The binder covers a surface of an archaeal winged helix-turn-helix transcriptional regulator made up of parts of several helices, nearby loops and adjoining strands. The binder itself is a 91-residue minibinder that meets this surface with two helices.

Target sequence: MSSFSGLPKFVTSSEVRRKLLGHLAKEAMTPTELASIEKKHISHVSRALAELKAQGLVEPVFAQSREKYYRATHHGLSLYQSVLNSPK

Starting binder sequence: SLERIRILKQQLAEVNAILDPNYAQVDPLDKQIDELEEQAAGASGEEAARLAAEIARLQAQINKIYDPMLPYYRLRMKLDDEIDRLEAALQ

Folding the sequences together gives this model.
Amino acid sequence: MSSFSGLPKFVTSSEVRRKLLGHLAKEAMTPTELASIEKKHISHVSRALAELKAQGLVEPVFAQSREKYYRATHHGLSLYQSVLNSPK
Amino acid sequence: SLERIRILKQQLAEVNAILDPNYAQVDPLDKQIDELEEQAAGASGEEAARLAAEIARLQAQINKIYDPMLPYYRLRMKLDDEIDRLEAALQ
């Protein structure tokens, strides 16, 4: 079974996943920046990014920096737009 | 190389196994915070102050769980970064 049928719920069931995907749909950000914006522990953000990445919703962006950036993939952008149009 | 990626992924799995119980302890606390934050958005005065205090208490519990394990979380991030760099180099 494809995990795609459960992806809207995967995103909406976690405020951390939903909000991180929303930020990354707008611009590439580091885990430290995301933790600061969302007032969450860096460990929680790191796990949520790994979960989103495993589903193909975000991807790493390599730059000259100590910490890599992430951004939403095209699939992640599309899913986020779908979630915005649905009630919680 | 593919062999180095395999070795790093095995190391990542070992670190994740160490960290998974901590995440399981934190998940329900974080959900409680999310619910309280929704309530706080509709609250004012003394009720908003009470909700803010409870959120702070739950956040302190989360920090107590995560902070001692920060070296493992940093290791996880380094392993993930190296795997991503090596996989990108194969593409």

All structures and effects described here come from computer predictions, and none has been measured. Each step alters the parent, meaning the best binder so far, and is compared with it.

Step 1. What follows from changing Y to F at position 73, in the binder's second helix?

Result: Predicted affinity falls sharply. The parent's Y73 rests against target S43, whereas the variant cannot be placed reliably on the target. Phenylalanine keeps the ring and lacks only the hydroxyl, which suggests that a polar tip matters beside this serine. Y73 stays.

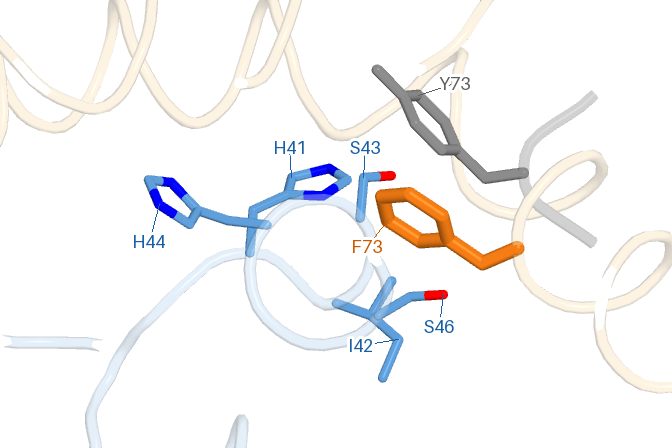
Y to F at position 73, laid onto the parent's pose near target H41, S43, H44 and S46, with the old side chain gray, the new one orange and target residues blue. The close-ups each come from a single predicted structure, whose polar contacts are dashed; some don't hold up in repeat predictions, and the text doesn't count them.

Step 2. How does the design respond to N to G at position 63, in the second helix?

Result: The substitution is expected to hurt. Binder N63 lies against target H41, and with glycine the binding arrangement becomes uncertain. Glycine offers the histidine no side chain and also tends to loosen helices, so either effect could be responsible. The parent is kept.

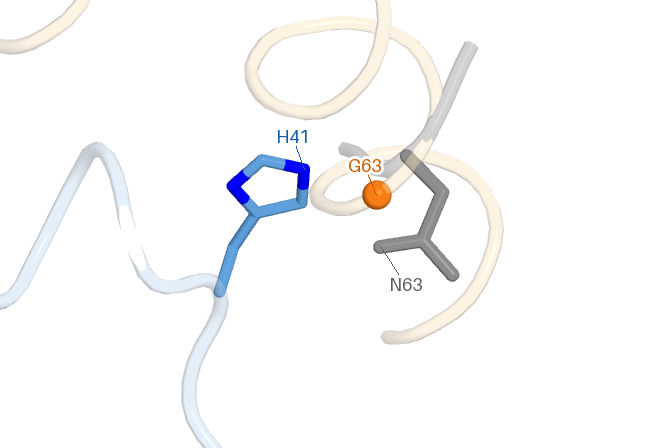
N to G at position 63, overlaid on the parent's pose beside target H41.

Step 3. What is the effect of A to F at position 88, near the end of the second helix?

Result: Predicted binding is improved. Both the old alanine and the new phenylalanine touch target F62, a loop residue. An aromatic ring can cover more of that nonpolar side chain than a methyl group can, which probably explains the gain. F88 is carried forward.

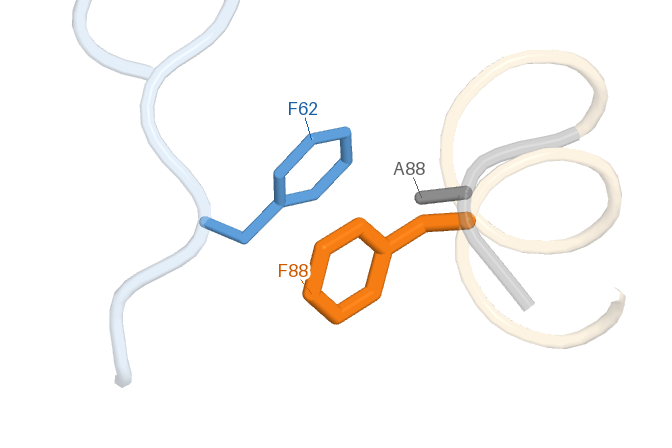
A to F at position 88, with target F62.

Step 4. What happens with D to G at position 81, in the second helix?

Result: Predicted binding is greatly reduced. In the parent, D81 forms a salt bridge with target K68, while the glycine variant has no dependable placement. Losing the charge pair is a likely cause, perhaps compounded by a more flexible helix. D81 is retained.

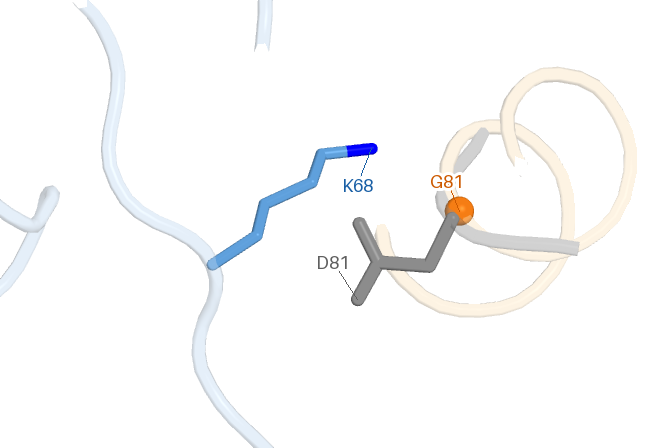
D to G at position 81, with target K68.

Step 5. How do Y to N at position 23 and E to R at position 38, both in the first helix, fare together?

Result: Predicted affinity rises substantially. Binder Y23 simply lies against target R47; N23 keeps that contact and adds a hydrogen bond involving the backbone. Binder E38 has no consistent partner in the parent, and R38 only grazes target E15. Elsewhere, binder R76 loses its hydrogen bond to target S46.

The new bond to R47 is a plausible source of the gain, but so is replacing a negative charge with a positive one near E15. Neither substitution can be credited alone, and both enter the parent.

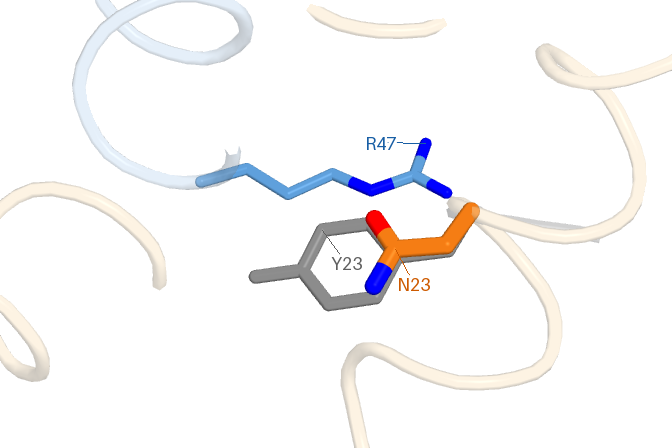
Y to N at position 23, with target R47.

Step 6. What does D to Q at position 27, in the first helix, do?

Result: Predicted affinity falls. The parent's D27 makes a salt bridge with target R47, but Q27 keeps no lasting contact with the target. A neutral amide appears to be a poor stand-in for a carboxylate facing this arginine. D27 stays.

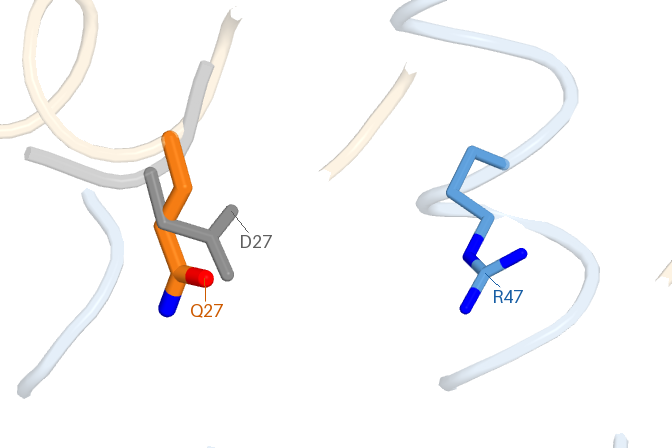
D to Q at position 27, with target R47.

Step 7. What comes of V to L at position 26, in the first helix?

Result: This is expected to hurt badly. Binder V26 only brushes target H44 and R47, yet the leucine variant has no well-defined position on the target. Such light contacts do not explain so large a loss, though the longer side chain may lack room. Valine is kept.

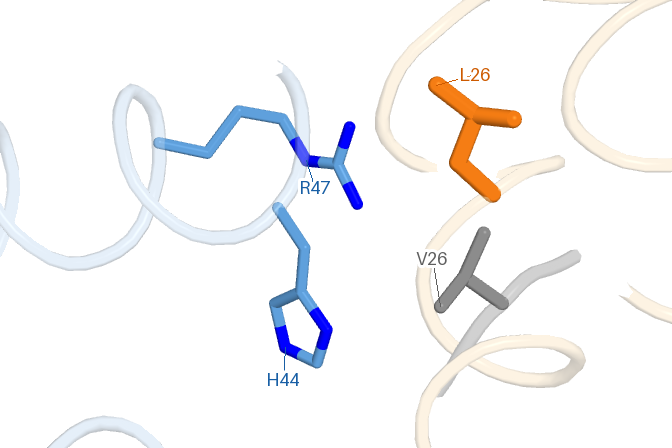
V to L at position 26, with target H44 and R47.

Step 8. What if N to Y at position 23, in the first helix, is combined with R to H at position 76, in the second?

Result: Predicted binding is strongly reduced. The restored Y23 still lies against target R47 but lacks the backbone hydrogen bond seen with N23. Binder residue 76 makes only glancing contact with target A50, whether it is arginine or histidine. The loss is consistent with N23 being useful, although H76 may share the blame. Neither change is adopted.

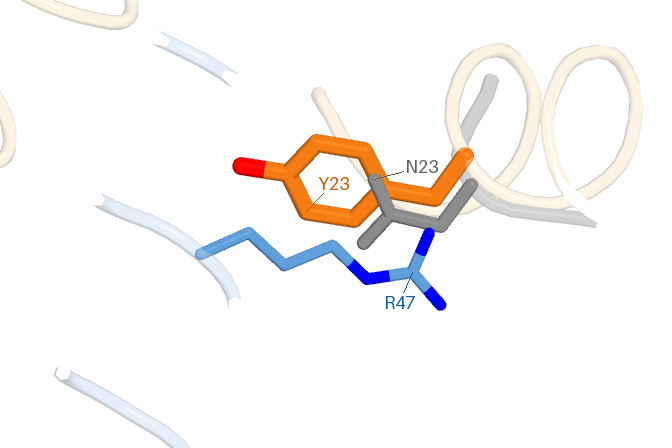
N to Y at position 23, with target R47.

Step 9. How does D to H at position 30, in the first helix, affect the design?

Result: Predicted affinity drops steeply. Binder D30 sits against target H44, and with histidine in its place the modelled complex is unreliable. The ring may be too bulky here, and it removes a negative charge near target K40, which pairs with D30 in the starting design. The parent stands.

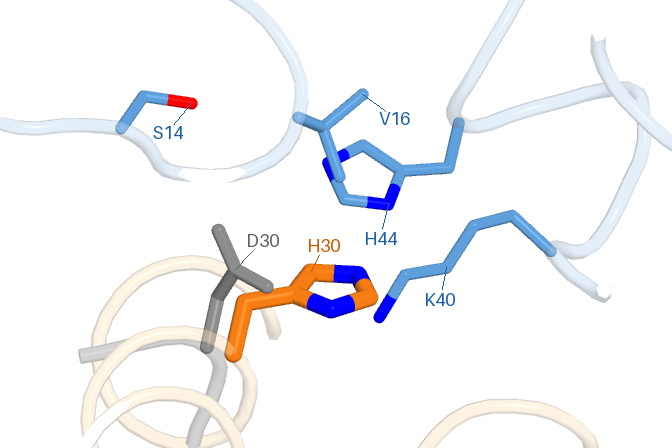
D to H at position 30, with target S14, V16, K40 and H44.

Step 10. What is the outcome of D to Y at position 27, in the first helix, together with Q to D at position 59, in the second?

Result: The pair is expected to do considerable harm. The salt bridge from binder D27 to target R47 gives way to a faint contact from Y27. Meanwhile, binder Q59's hydrogen bond to target K40 becomes a salt bridge from D59, and binder E37 comes to lie against target E15.

Losing the charge pair with R47 echoes step 6, but the effect of D59 cannot be separated out. A new salt bridge does not guarantee a better design overall, and both substitutions are dropped.

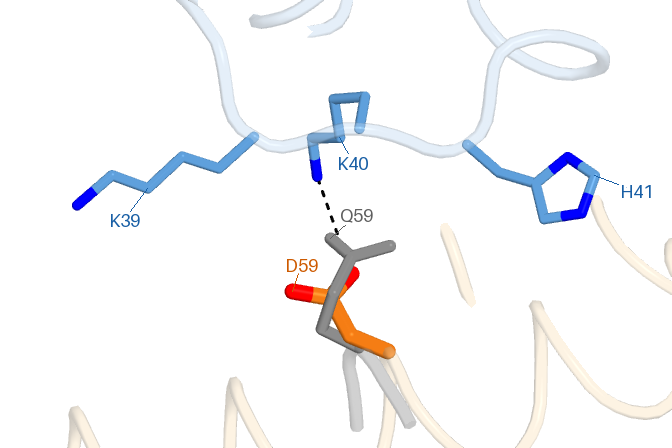
Q to D at position 59, with target K39, K40 and H41.

Step 11. What happens when D to E at position 80 accompanies D to I at position 84, both in the second helix?

Result: Predicted affinity falls a long way. Binder D80 and D84 each form salt bridges with target K53 and K68, and D84 also rests on target P60 and F62. The variant finds no convincing placement. Isoleucine cannot pair with lysine, and glutamate holds its charge farther out, so either could upset this network. Both aspartates remain.

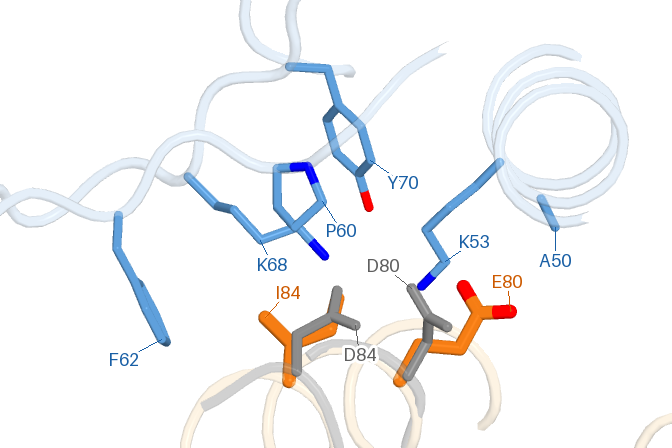
D to E at position 80 and D to I at position 84, with target K53, P60, F62, K68 and Y70.

Step 12. What does E to A at position 14, in the first helix, bring about?

Result: The substitution is expected to help. Neither E14 nor A14 in the binder makes a persistent contact with the target, so contacts do not account for the gain. Alanine favors helices and might steady the binder, but that is conjecture. A14 joins the parent.

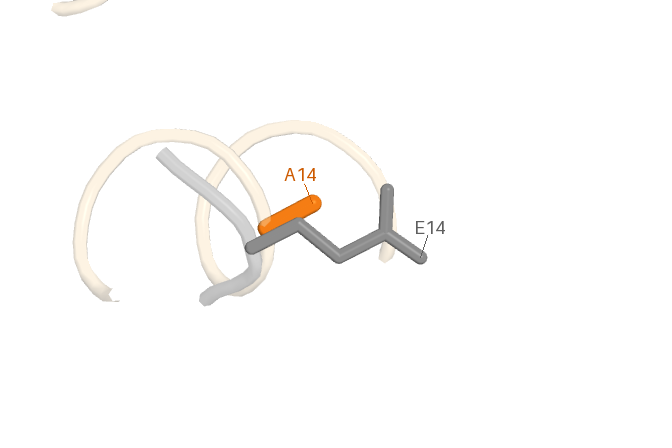
E to A at position 14, with no target residue near enough to be drawn.

Step 13. How do E to D at position 37, in the first helix, and Y to M at position 73, in the second, perform as a pair?

Result: Predicted binding is much reduced. Binder E37 forms a salt bridge with target K19 while sitting near the like-charged target E15, and binder Y73 lies on target S43. After the change, it is unclear how the binder sits. Methionine lacks a hydroxyl, like the phenylalanine of step 1, but the shorter D37 might also reach K19 less well. The parent is unchanged.

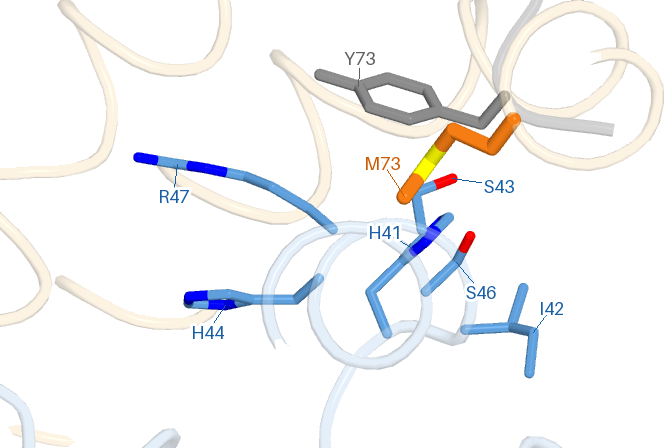
Y to M at position 73, overlaid on the parent's pose near target H41, S43, H44, S46 and R47.

Step 14. What is the effect of D to N at position 67, in the second helix?

Result: Predicted binding is essentially unchanged. N67 hydrogen-bonds to target H41 just as D67 does, suggesting that this contact needs a polar group but not a charge. Binder D30 gains a salt bridge with target K40, and binder Y66 and Y73 settle against target R47, without a net benefit. D67 is kept.

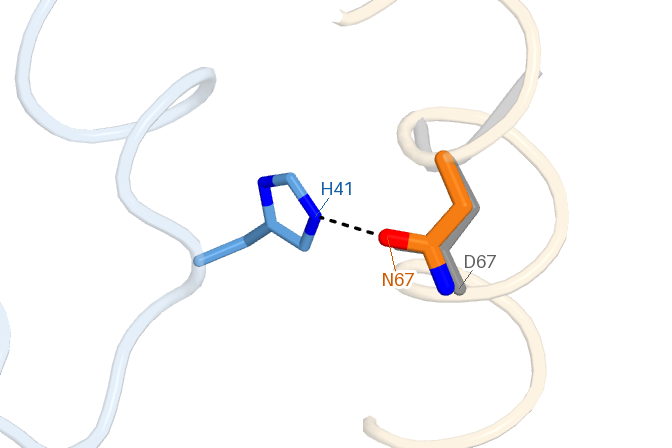
D to N at position 67, with target H41.

Step 15. What follows from D to R at position 81 plus D to E at position 84, both in the second helix?

Result: There is a large fall in predicted affinity. In the parent, D81 pairs with target K68, and D84 pairs with target K53 and K68 while touching P60 and F62. The variant yields no trustworthy complex. Arginine would put a positive charge beside K68, and the longer E84 may fit poorly, though their shares are unknown. Neither is carried forward.

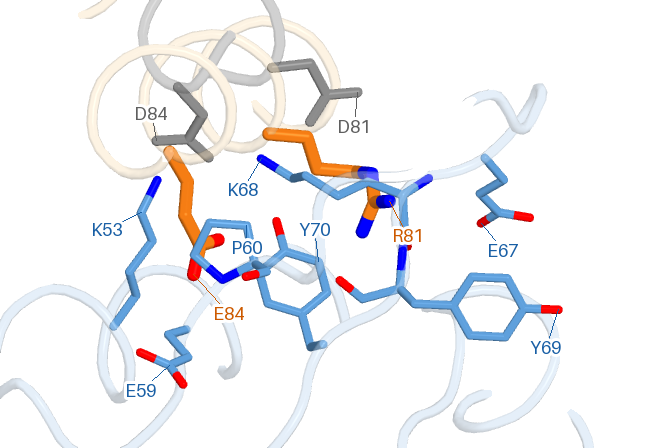
D to R at position 81 and D to E at position 84, overlaid on the parent's pose near target K53, P60, K68 and Y70.

Step 16. How does the design fare with D to Q at position 27, in the first helix, and D to S at position 80, in the second?

Result: Together they are expected to hurt severely. The substitutions remove the carboxylates that binder D27 offers to target R47 and binder D80 offers to target K53 and K68, and the binder's placement becomes doubtful. Q27 alone costs less in step 6, so S80 probably adds to the damage, although the parent has since gained A14. Both aspartates stay.

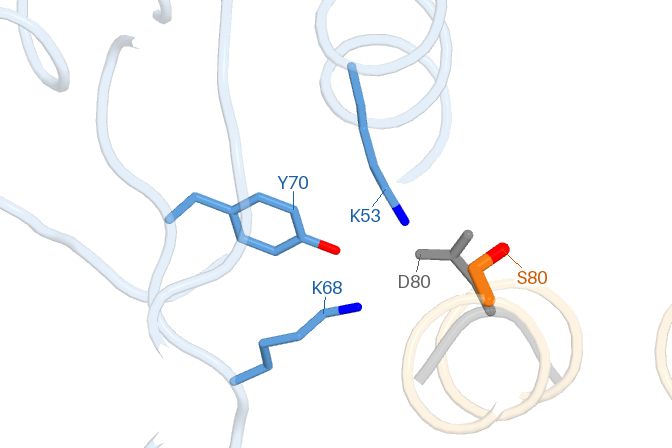
D to S at position 80, overlaid on the parent's pose beside target K53, K68 and Y70.

Step 17. What does N to D at position 63, in the second helix, do?

Result: Predicted affinity falls markedly. Binder N63 rests on target H41, whereas the similarly sized aspartate leaves the binding arrangement unresolved. Together with the glycine of step 2, this suggests that the site favors the neutral amide itself. The same two residues are interchangeable at position 67, so tolerance differs even around one histidine. N63 is retained.

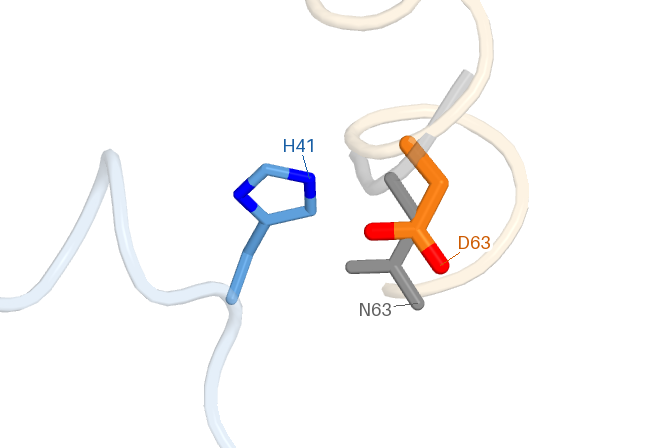
N to D at position 63, overlaid on the parent's pose beside target H41.

Step 18. What comes of D to E at position 27, in the first helix?

Result: Predicted binding is reduced. E27 keeps the negative charge but only skims target R47, losing the salt bridge that D27 makes. Binder D80 gains a hydrogen bond to target Y70, which does not compensate. Since glutamine, tyrosine and glutamate all lose the bridge, both the charge and the short reach of aspartate seem to matter. D27 stays.

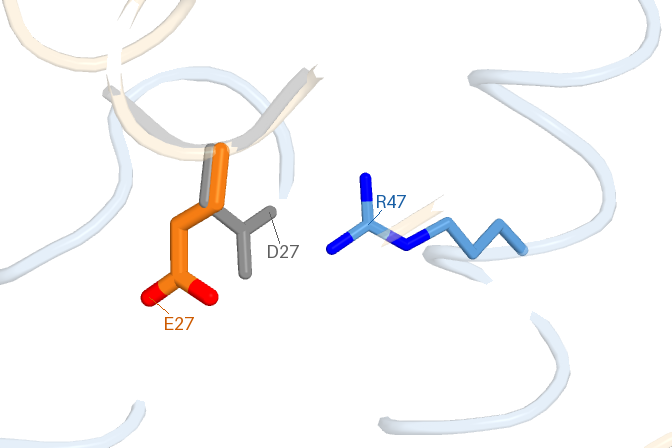
D to E at position 27, with target R47.

The best design overall is the parent produced in step 12. It differs from the start by E to A at position 14, Y to N at position 23, E to R at position 38 and A to F at position 88. Its interface is modelled with confidence, and its predicted binding is far better than that of the starting binder.

Final binder sequence: SLERIRILKQQLAAVNAILDPNNAQVDPLDKQIDELERQAAGASGEEAARLAAEIARLQAQINKIYDPMLPYYRLRMKLDDEIDRLEFALQ

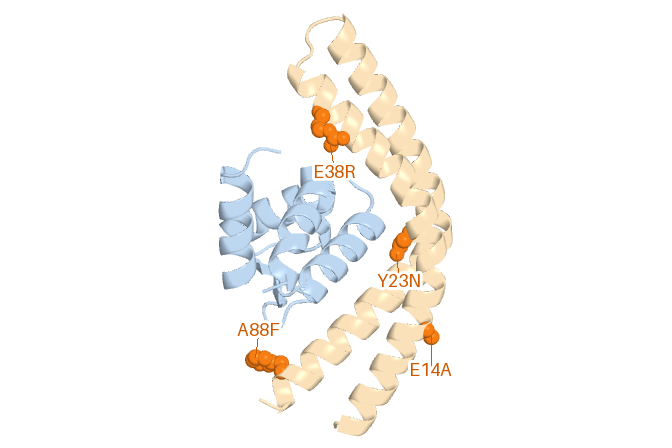
The whole final complex, with the target pale blue, the binder pale orange and the side chains that differ from the start shown as orange spheres.

For this target, the predictions favor short acidic side chains facing its basic residues: binder D27 at target R47, and binder D80, D81 and D84 around target K53 and K68. Beside that cluster, they favor an aromatic ring at binder position 88 to cover target F62. N23, hydrogen-bonded to target R47, and R38 are favored as a pair, and A14 is favored for reasons the contacts do not reveal.

Along the target's H41, S43 and H44, the predictions favor the binder's neutral N63, either D or N at position 67, the hydroxyl-bearing Y73, and the compact V26 and D30. Binder Y66 and M77 also line the modelled interface, but their alternatives are untested.

The changes to avoid, by these predictions, are removing the charge of the lysine- and arginine-facing aspartates, lengthening D27, adding bulk at positions 26 or 30, putting glycine at 63 or 81, placing a negative charge at 63, and stripping the hydroxyl from Y73.